# Reading mutations in a minibinder against a YdhG-like protein

The surface this binder covers, on a bacterial YdhG-like domain-containing protein, consists mostly of strands and loops. The strands display tyrosines, a tryptophan and smaller nonpolar side chains, while arginines and lysines give the site many positive charges.

Target sequence: MGRSRNTTDWTDASVDDFIAGQPSEKVRADSRALIELMSRITGEAPRMWGPTIVGFGSYHYRYASGREGDAPLAAFSPRRPELVIYVTPEALDAETMAGLGKHRATKACVYVKQLDDVNLDVLATLVERSISVAESTYPQDRS

Starting binder, 65 residues: MSNLSPEAREFARQVAQDEAFYIEQHGVEPDFSDVDFSSFSGYSPEDSAEMARVFRRELRRLAAR

Backbone model:
């Protein structure tokens, strides 16, 4: 399935309903903890970003190719088998990741089985760094 | 015989979809380097190798757009 530049976009779907529909209480509890952490860091209420991503805040990106769009400043998805935390690749430094606890990471995503496996203070630092990188990478302020 | 569970296959495809999403978001060209699925608990070396193949195939498909 090909992906358009706005395959993932804000929706008006209820975050509360999405979380309540998750199949296990552990996933629901972890999702609420992530909402609390990311709302605190961004100062934003959670909104659905596409069908399965809970996003917070917004920034505008523009590629050299001329493609552009919006993305959340912080986001996660409570997908099986692992929770996904979406971060900028530059935020994934070895020292921070060594302190995070049990996780797997790709270039732009951190995967955790459950939040009990991670140090939430370190996770908060990672999310804050990711936001800072996104804002500096796309320096077009509100002009 | 089918060696890779449907769940593991779908996870490898989802990881490729996540990578394609964030590569696009950050203006970075796709990198088809393997993801080491053996770092995710519960996957044997054999399963991890097949998951890496599924990942590369899916990422190439998404990047061809």
């Amino acid at each position: 399935m090909g992906r358009s530049r706005n395959t993932t976009d804000w929706t008006d779907a209820s975050v509360d309903d999405f979380i309540a529909g998750q199949p296990s209480e552990k996933v629901r509890a972890d999702s609420r903890a992530l909402i609390e952490l990311m709302s605190r860091i961004t100062g934003e209420a959670p909104r659905m970003w596409g069908p399965t991503i809970v996003g917070f805040g917004s920034y505008h990106y523009r590629y050299a190719s001329g493609r552009e769009g919006d993305a959340p400043l912080a986001a996660f998805s409570p997908r099986r088998p692992e929770l996904v935390i979406y971060v900028t690749p530059e935020a994934l430094d070895a020292e921070t990741m060594a302190g995070l606890g049990k996780h797997r990471a790709t270039k732009a995503c951190v995967y955790v089985k459950q939040l009990d496996d991670v140090n939430l203070d370190v996770l908060a630092t990672l999310v804050e760094r990711s936001i800072s990188v996104a804002e500096s990478t796309y320096p077009q302020d509100r002009s | 015989m089918s060696n890779l569970s449907p769940e593991a296959r779908e996870f490898a495809r989802q990881v490729a979809q996540d990578e394609a999403f964030y590569i696009e978001q950050h203006g970075v060209e796709p990198d088809f380097s393997d993801v080491d699925f053996s770092s995710f608990s519960g996957y044997s070396p054999e399963d991890s190798a097949e998951m890496a193949r599924v990942f590369r195939r899916e990422l190439r498909r998404l990047a061809a757009r």

All structures and binding effects described here are computed, and only experiments could confirm them.

The binder starts out touching the target through its first helix and the following loop. Each mutant is made from the running best, initially this starting design, and compared with it.

## D18F and V35A

What happens when the binder takes D18F in its first helix and V35A in the loop?

Prediction: The mutant ranks worse. Binder D18 forms a salt bridge with target R79 and hydrogen bonds with target Y86 and Y111, none of which a phenylalanine side chain can supply. Binder V35 rests on target T106, where alanine offers less surface. Either loss could matter, but the mutant's placement is uncertain.

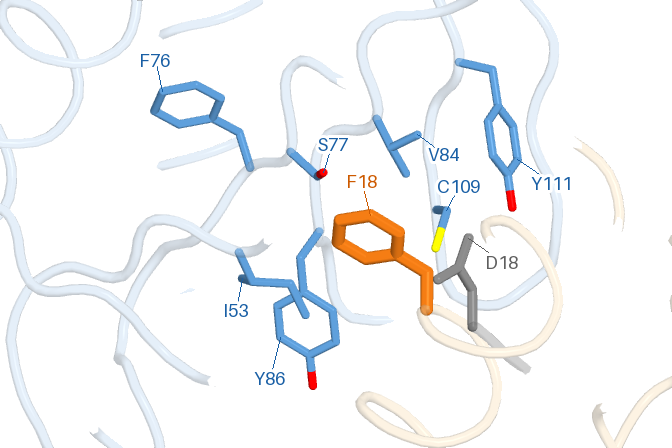
D18F near target V84, Y86 and Y111, with the old side chain gray, the new one orange and target residues blue. Here and below, any dashes link polar atoms that lie close in one sampled model; the discussion ignores those that don't recur across predictions.

## Q17L, I23V and Q25H

How does the first helix respond to Q17L, I23V and Q25H?

Prediction: The rank is about the same, and the starting design stays. Binder Q17 and I23 have no lasting target contacts, while Q25 lies against target Y61 and makes backbone hydrogen bonds with target Y63 and Y138. Whether histidine keeps these is unresolved.

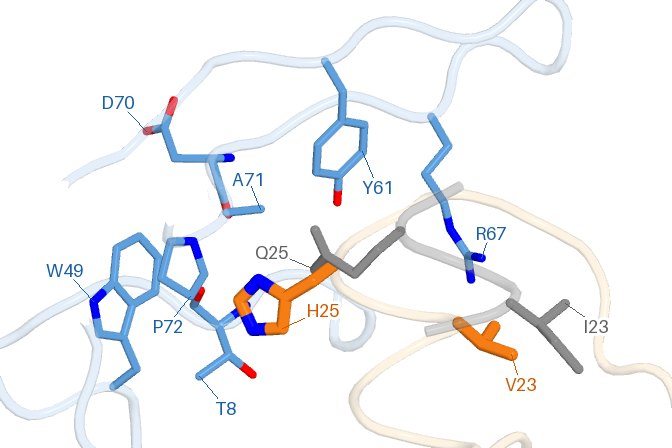
Q25H and I23V, with target W49, Y61 and A71.

## L62V and R65S

What do L62V in the second helix and R65S at the binder's end do?

Prediction: Computed binding is essentially unchanged, and neither is kept. Neither original residue steadily touches the target, which may explain this, although the mutant cannot be placed reliably.

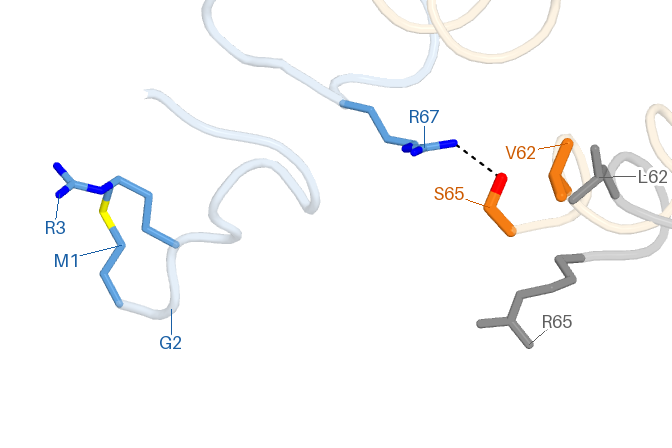
R65S and L62V, with target M1, R3 and R67.

## Q25I and S39Q

What follows from Q25I in the first helix and S39Q in the loop?

Prediction: The pair is computed to be favorable and enters the running best. Binder I25 trades glutamine's contacts for packing against target A71 and a backbone hydrogen bond with target Y59. Binder S39 only grazes target R104, but the longer Q39 lies against it and hydrogen bonds to the backbone of target A105. Nonpolar fit, added reach or both may contribute.

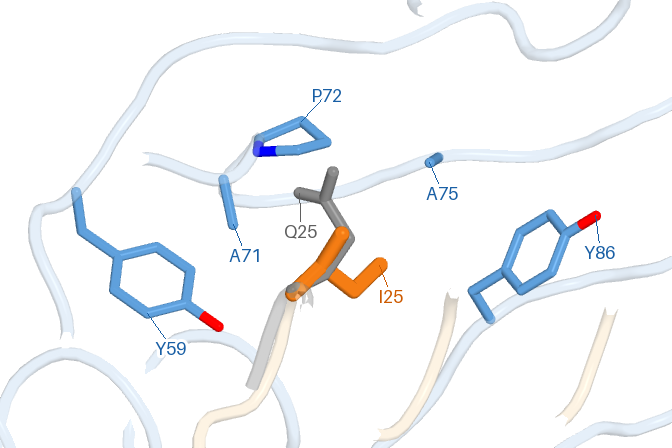
Q25I near target Y59, A71 and P72, with the old binder overlaid on the new pose.

## F11W, D18E and E24M

How do F11W, D18E and E24M in the first helix fare?

Prediction: They are predicted to diminish binding. Binder F11 touches target P81, and binder E24 hydrogen bonds to target T7, a role poorly suited to methionine. D18E keeps the charge, but its extra carbon might misalign the bonds to target R79, Y86 and Y111. No dependable structure separates these possibilities.

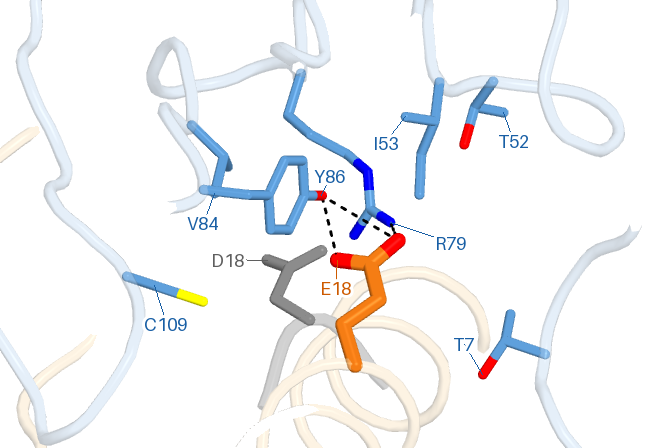
D18E with target R79, V84 and Y86.

## E19D, E24V and Q39E

What if the helix takes E19D and E24V while the loop takes Q39E?

Prediction: Predicted binding is weaker. Shortening binder E19 could break its hydrogen bond to target T106, and valine lacks the polar group binder E24 offers target T7. Q39E removes a hydrogen bond donor beside the backbone of target A105. These are inferences, since the new contacts are unclear.

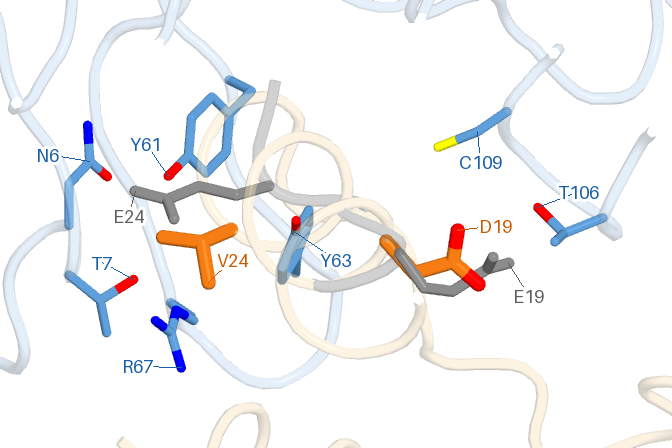
E24V and E19D overlaid on the earlier pose, with target N6, T7 and T106.

## V15A and G27S

What is the effect of V15A in the helix and G27S just beyond it?

Prediction: The combination is computed to be unfavorable. Binder V15 leans on target Y111, and alanine would cover less of that ring. Binder G27 only brushes target Y63, and serine might restrict the backbone there. The mutant's position remains in doubt.

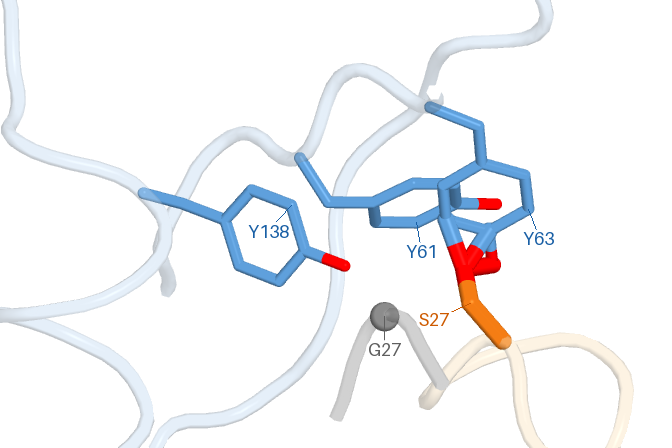
G27S with target Y61, Y63 and Y138.

## F11Q and D18Y

How does the helix do with F11Q and D18Y, removing one ring and adding another?

Prediction: This mutant ranks far worse. Glutamine replaces the nonpolar face that binder F11 presents to target P81, and a bulky, neutral tyrosine cannot reproduce binder D18's salt bridge with target R79. Both are plausible causes, though no trustworthy arrangement emerges.

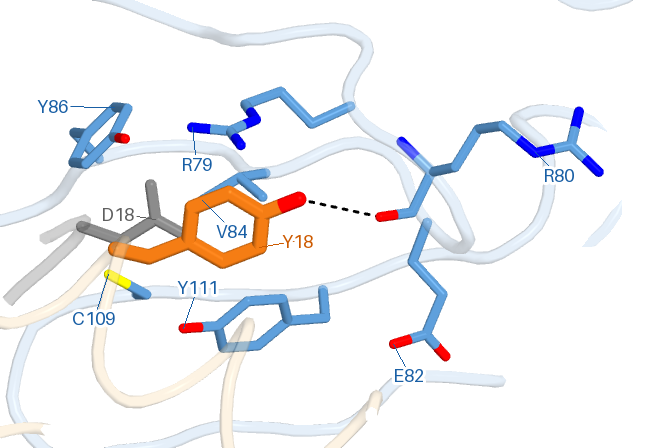
D18Y with target R79, Y86 and Y111.

## Q17E and S33A

What comes of Q17E in the helix and S33A in the loop?

Prediction: The pair is computed to be roughly neutral and is not carried forward. Binder E17, like the glutamine, hardly reaches target R79, so the opposite charges form no salt bridge. S33A gives up only a glancing contact with target K107.

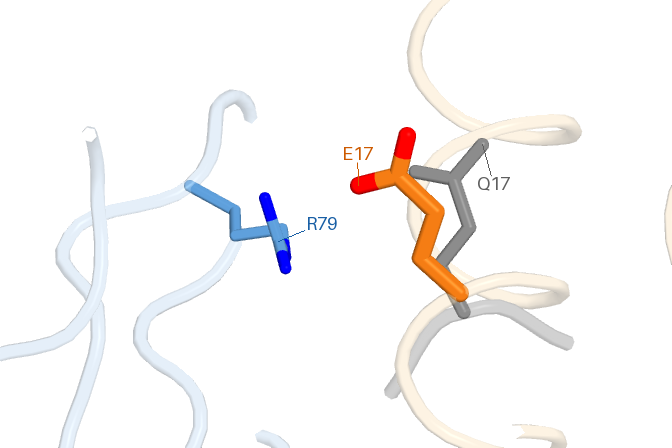
Q17E with target R79.

## D18R and H26N

Where do the helix mutations D18R and H26N leave the design?

Prediction: They are predicted to destabilize the complex. D18R would put a positive charge beside target R79, probably turning attraction into repulsion. Asparagine may also lose binder H26's packing against target T88. The modelled geometry is too uncertain to check either idea.

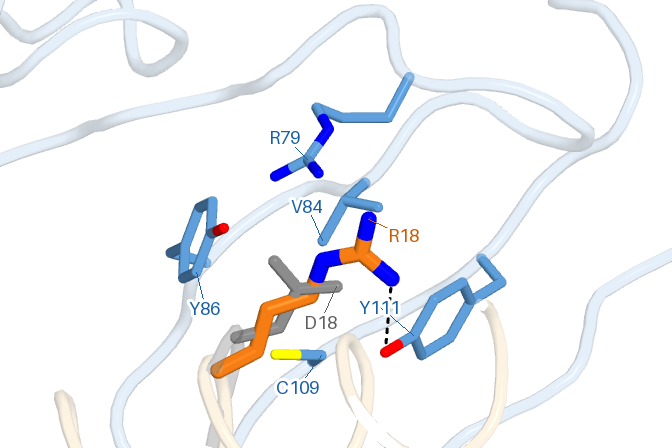
D18R with target R79, Y86 and C109.

## F11I, I25F and F40Y

What happens with F11I and I25F in the helix and F40Y in the loop?

Prediction: Predicted binding is much weaker. F11I removes the ring against target P81, I25F may crowd target A71, and F40Y adds a hydroxyl where the binder meets target R104 and Y111. The mutant has no settled placement, and no single change can be blamed.

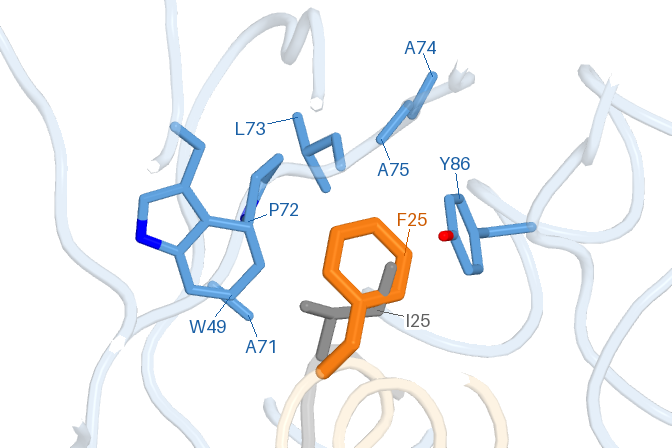
I25F with target W49, A71 and P72.

## F11L, D31N and F40R

How does F11L fare alongside the loop mutations D31N and F40R?

Prediction: The set is computed to be strongly unfavorable. Leucine reshapes the contact with target P81, D31N removes a negative charge beside target K107, and F40R puts a positive one beside target R104. Poorer packing and charge matching are likely, though the new contacts cannot be established.

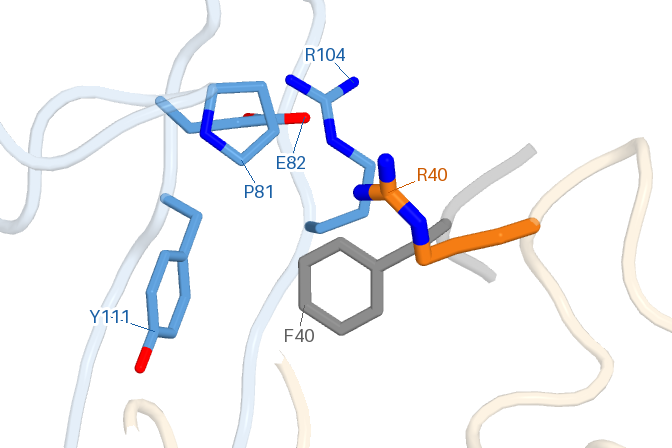
F40R overlaid on the earlier pose, with target E82, R104 and Y111.

## V28S, Q39E and F40Y

What do V28S, Q39E and F40Y do in the loop?

Prediction: The mutant ranks worse. Binder V28 has no regular target partner, so suspicion falls on Q39 and F40, which both lie against target R104. An acid might seem to suit that arginine, but it sacrifices the amide that can donate a hydrogen bond to target A105. With no reliable structure, this stays tentative.

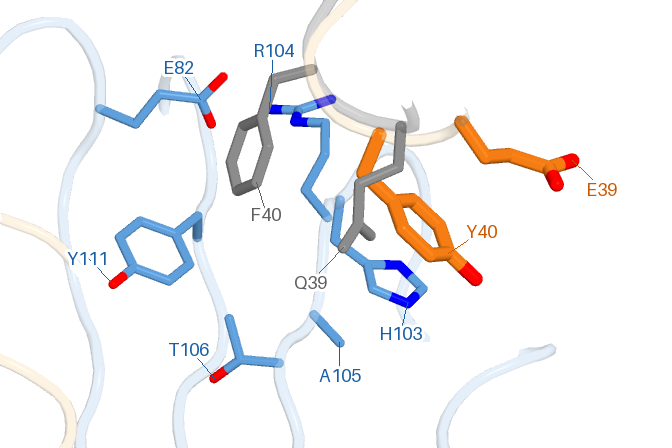
F40Y and Q39E overlaid on the earlier pose, with target R104, A105 and Y111.

## I25V and V35E

What results from I25V in the helix and V35E in the loop?

Prediction: Together they are predicted to diminish binding. Valine may reach target A71 less well than binder I25 does, and V35E puts a charge where a nonpolar group meets target T106. How this mutant sits is unclear.

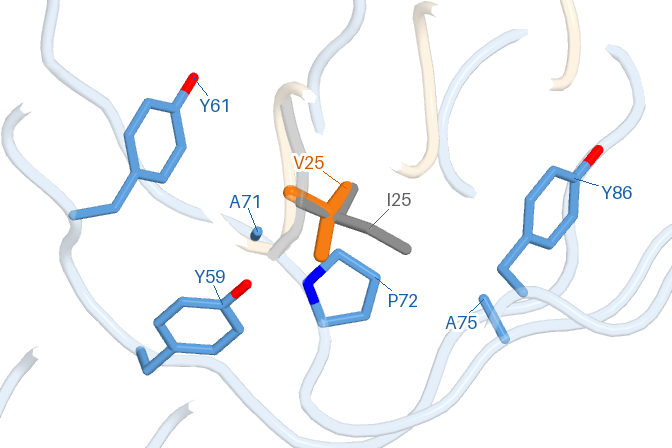
I25V overlaid on the earlier pose, with target Y59, A71 and P72.

## Q14G, F21W and G27D

How does the binder respond to Q14G and F21W in the helix and G27D in the loop?

Prediction: The mutations are predicted to stabilize the complex, and all enter the running best. Binder D27 packs against target Y63, which glycine scarcely reaches, and forms a salt bridge with target R67. Binder W21 keeps phenylalanine's contacts with target T8, I53, P72 and Y86 but loses W49, while binder position 14 still only skims target R79. The new charge pair is an appealing explanation, but it is not tested alone.

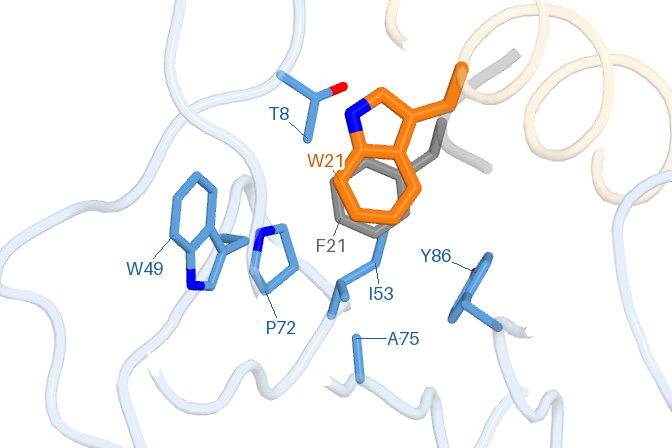
F21W with target T8, W49, I53, P72 and Y86.

## Q17E, W21I and S41D

What about Q17E and W21I in the helix, with S41D in the loop?

Prediction: Predicted binding is stronger, making this the running best. Binder E17 forms a salt bridge with target R79, and binder D41 trades serine's faint contact with target K113 for a salt bridge with target K102. The unchanged binder D34 also pairs with target K107. Binder I21 touches target W49 in place of tryptophan's broader contacts.

The added charge pairs may account for the gain. Q17E forms no bridge in the earlier, neutral mutant, so its role seems to depend on its surroundings.

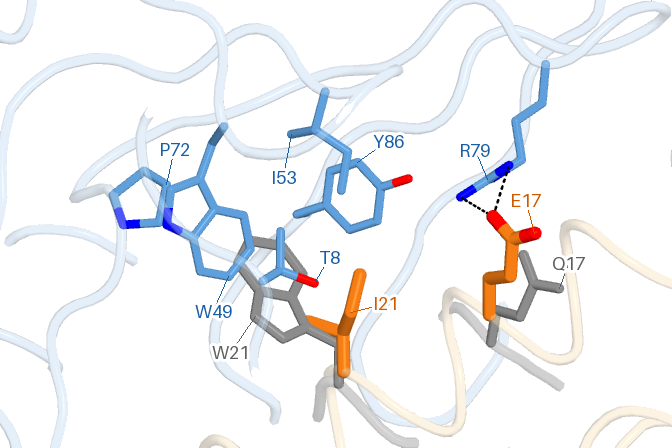
W21I and Q17E, with target W49, I53 and R79.

## D34S and A63V

What follows from D34S in the loop and A63V in the second helix?

Prediction: The pair is predicted to boost binding, and both are kept. Binder S34 loses aspartate's packing and salt bridge with target K107, while binder position 63 has no stable target contact before or after. The contacts do not explain this gain.

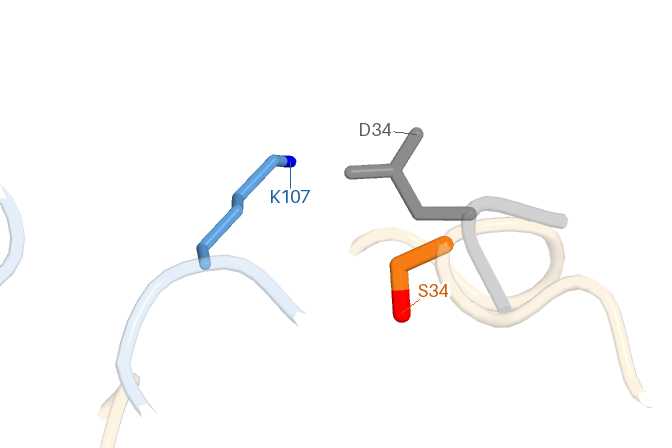
D34S with target K107.

## What the target wants from a binder

That mutant is the overall best and ranks far better than the start, with a confidently modelled interface. It carries Q14G, Q17E, F21I, Q25I, G27D, D34S, S39Q, S41D and A63V.

Final sequence: MSNLSPEAREFARGVAEDEAIYIEIHDVEPDFSSVDFSQFDGYSPEDSAEMARVFRRELRRLVAR

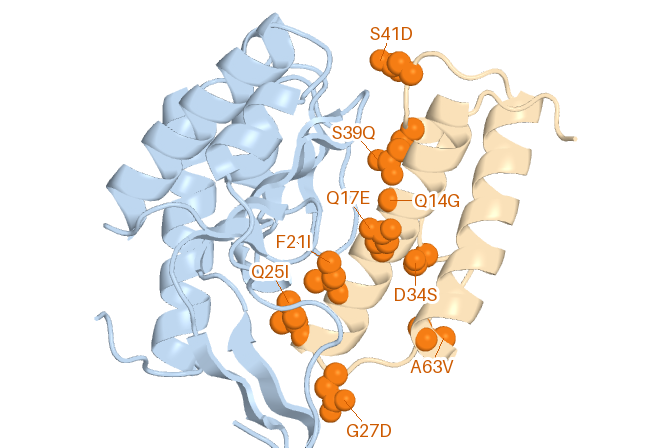
The final complex, with the target pale blue, the binder pale orange and side chains that differ from the start as orange spheres.

Every mutant combines mutations, so lessons about single positions are inferences. The predictions favor aspartate at binder position 18, bonded to target R79, Y86 and Y111. Mutants with an aromatic, a base or even the longer acid there all rank worse. They also favor phenylalanine at binder positions 11 and 40, which between them cover target P81, E82, R104 and Y111.

Around these, the favored binder has valines at 15 and 35 against target Y111 and T106, and isoleucine at 25 against target Y61 and A71. Binder E24 and Q39 supply hydrogen bonds to target T7 and A105. Binder position 21 accepts nonpolar side chains of several sizes.

Acids at binder positions 17, 27 and 41 appear to suit target R79, R67 and K102, although the dispensable D34 shows that not every salt bridge is needed. The predictions argue against replacing binder D18 or either anchoring phenylalanine, trimming the nonpolar contacts at 15, 25 and 35, adding positive charge beside the target's arginines, or putting acids at 35 and 39.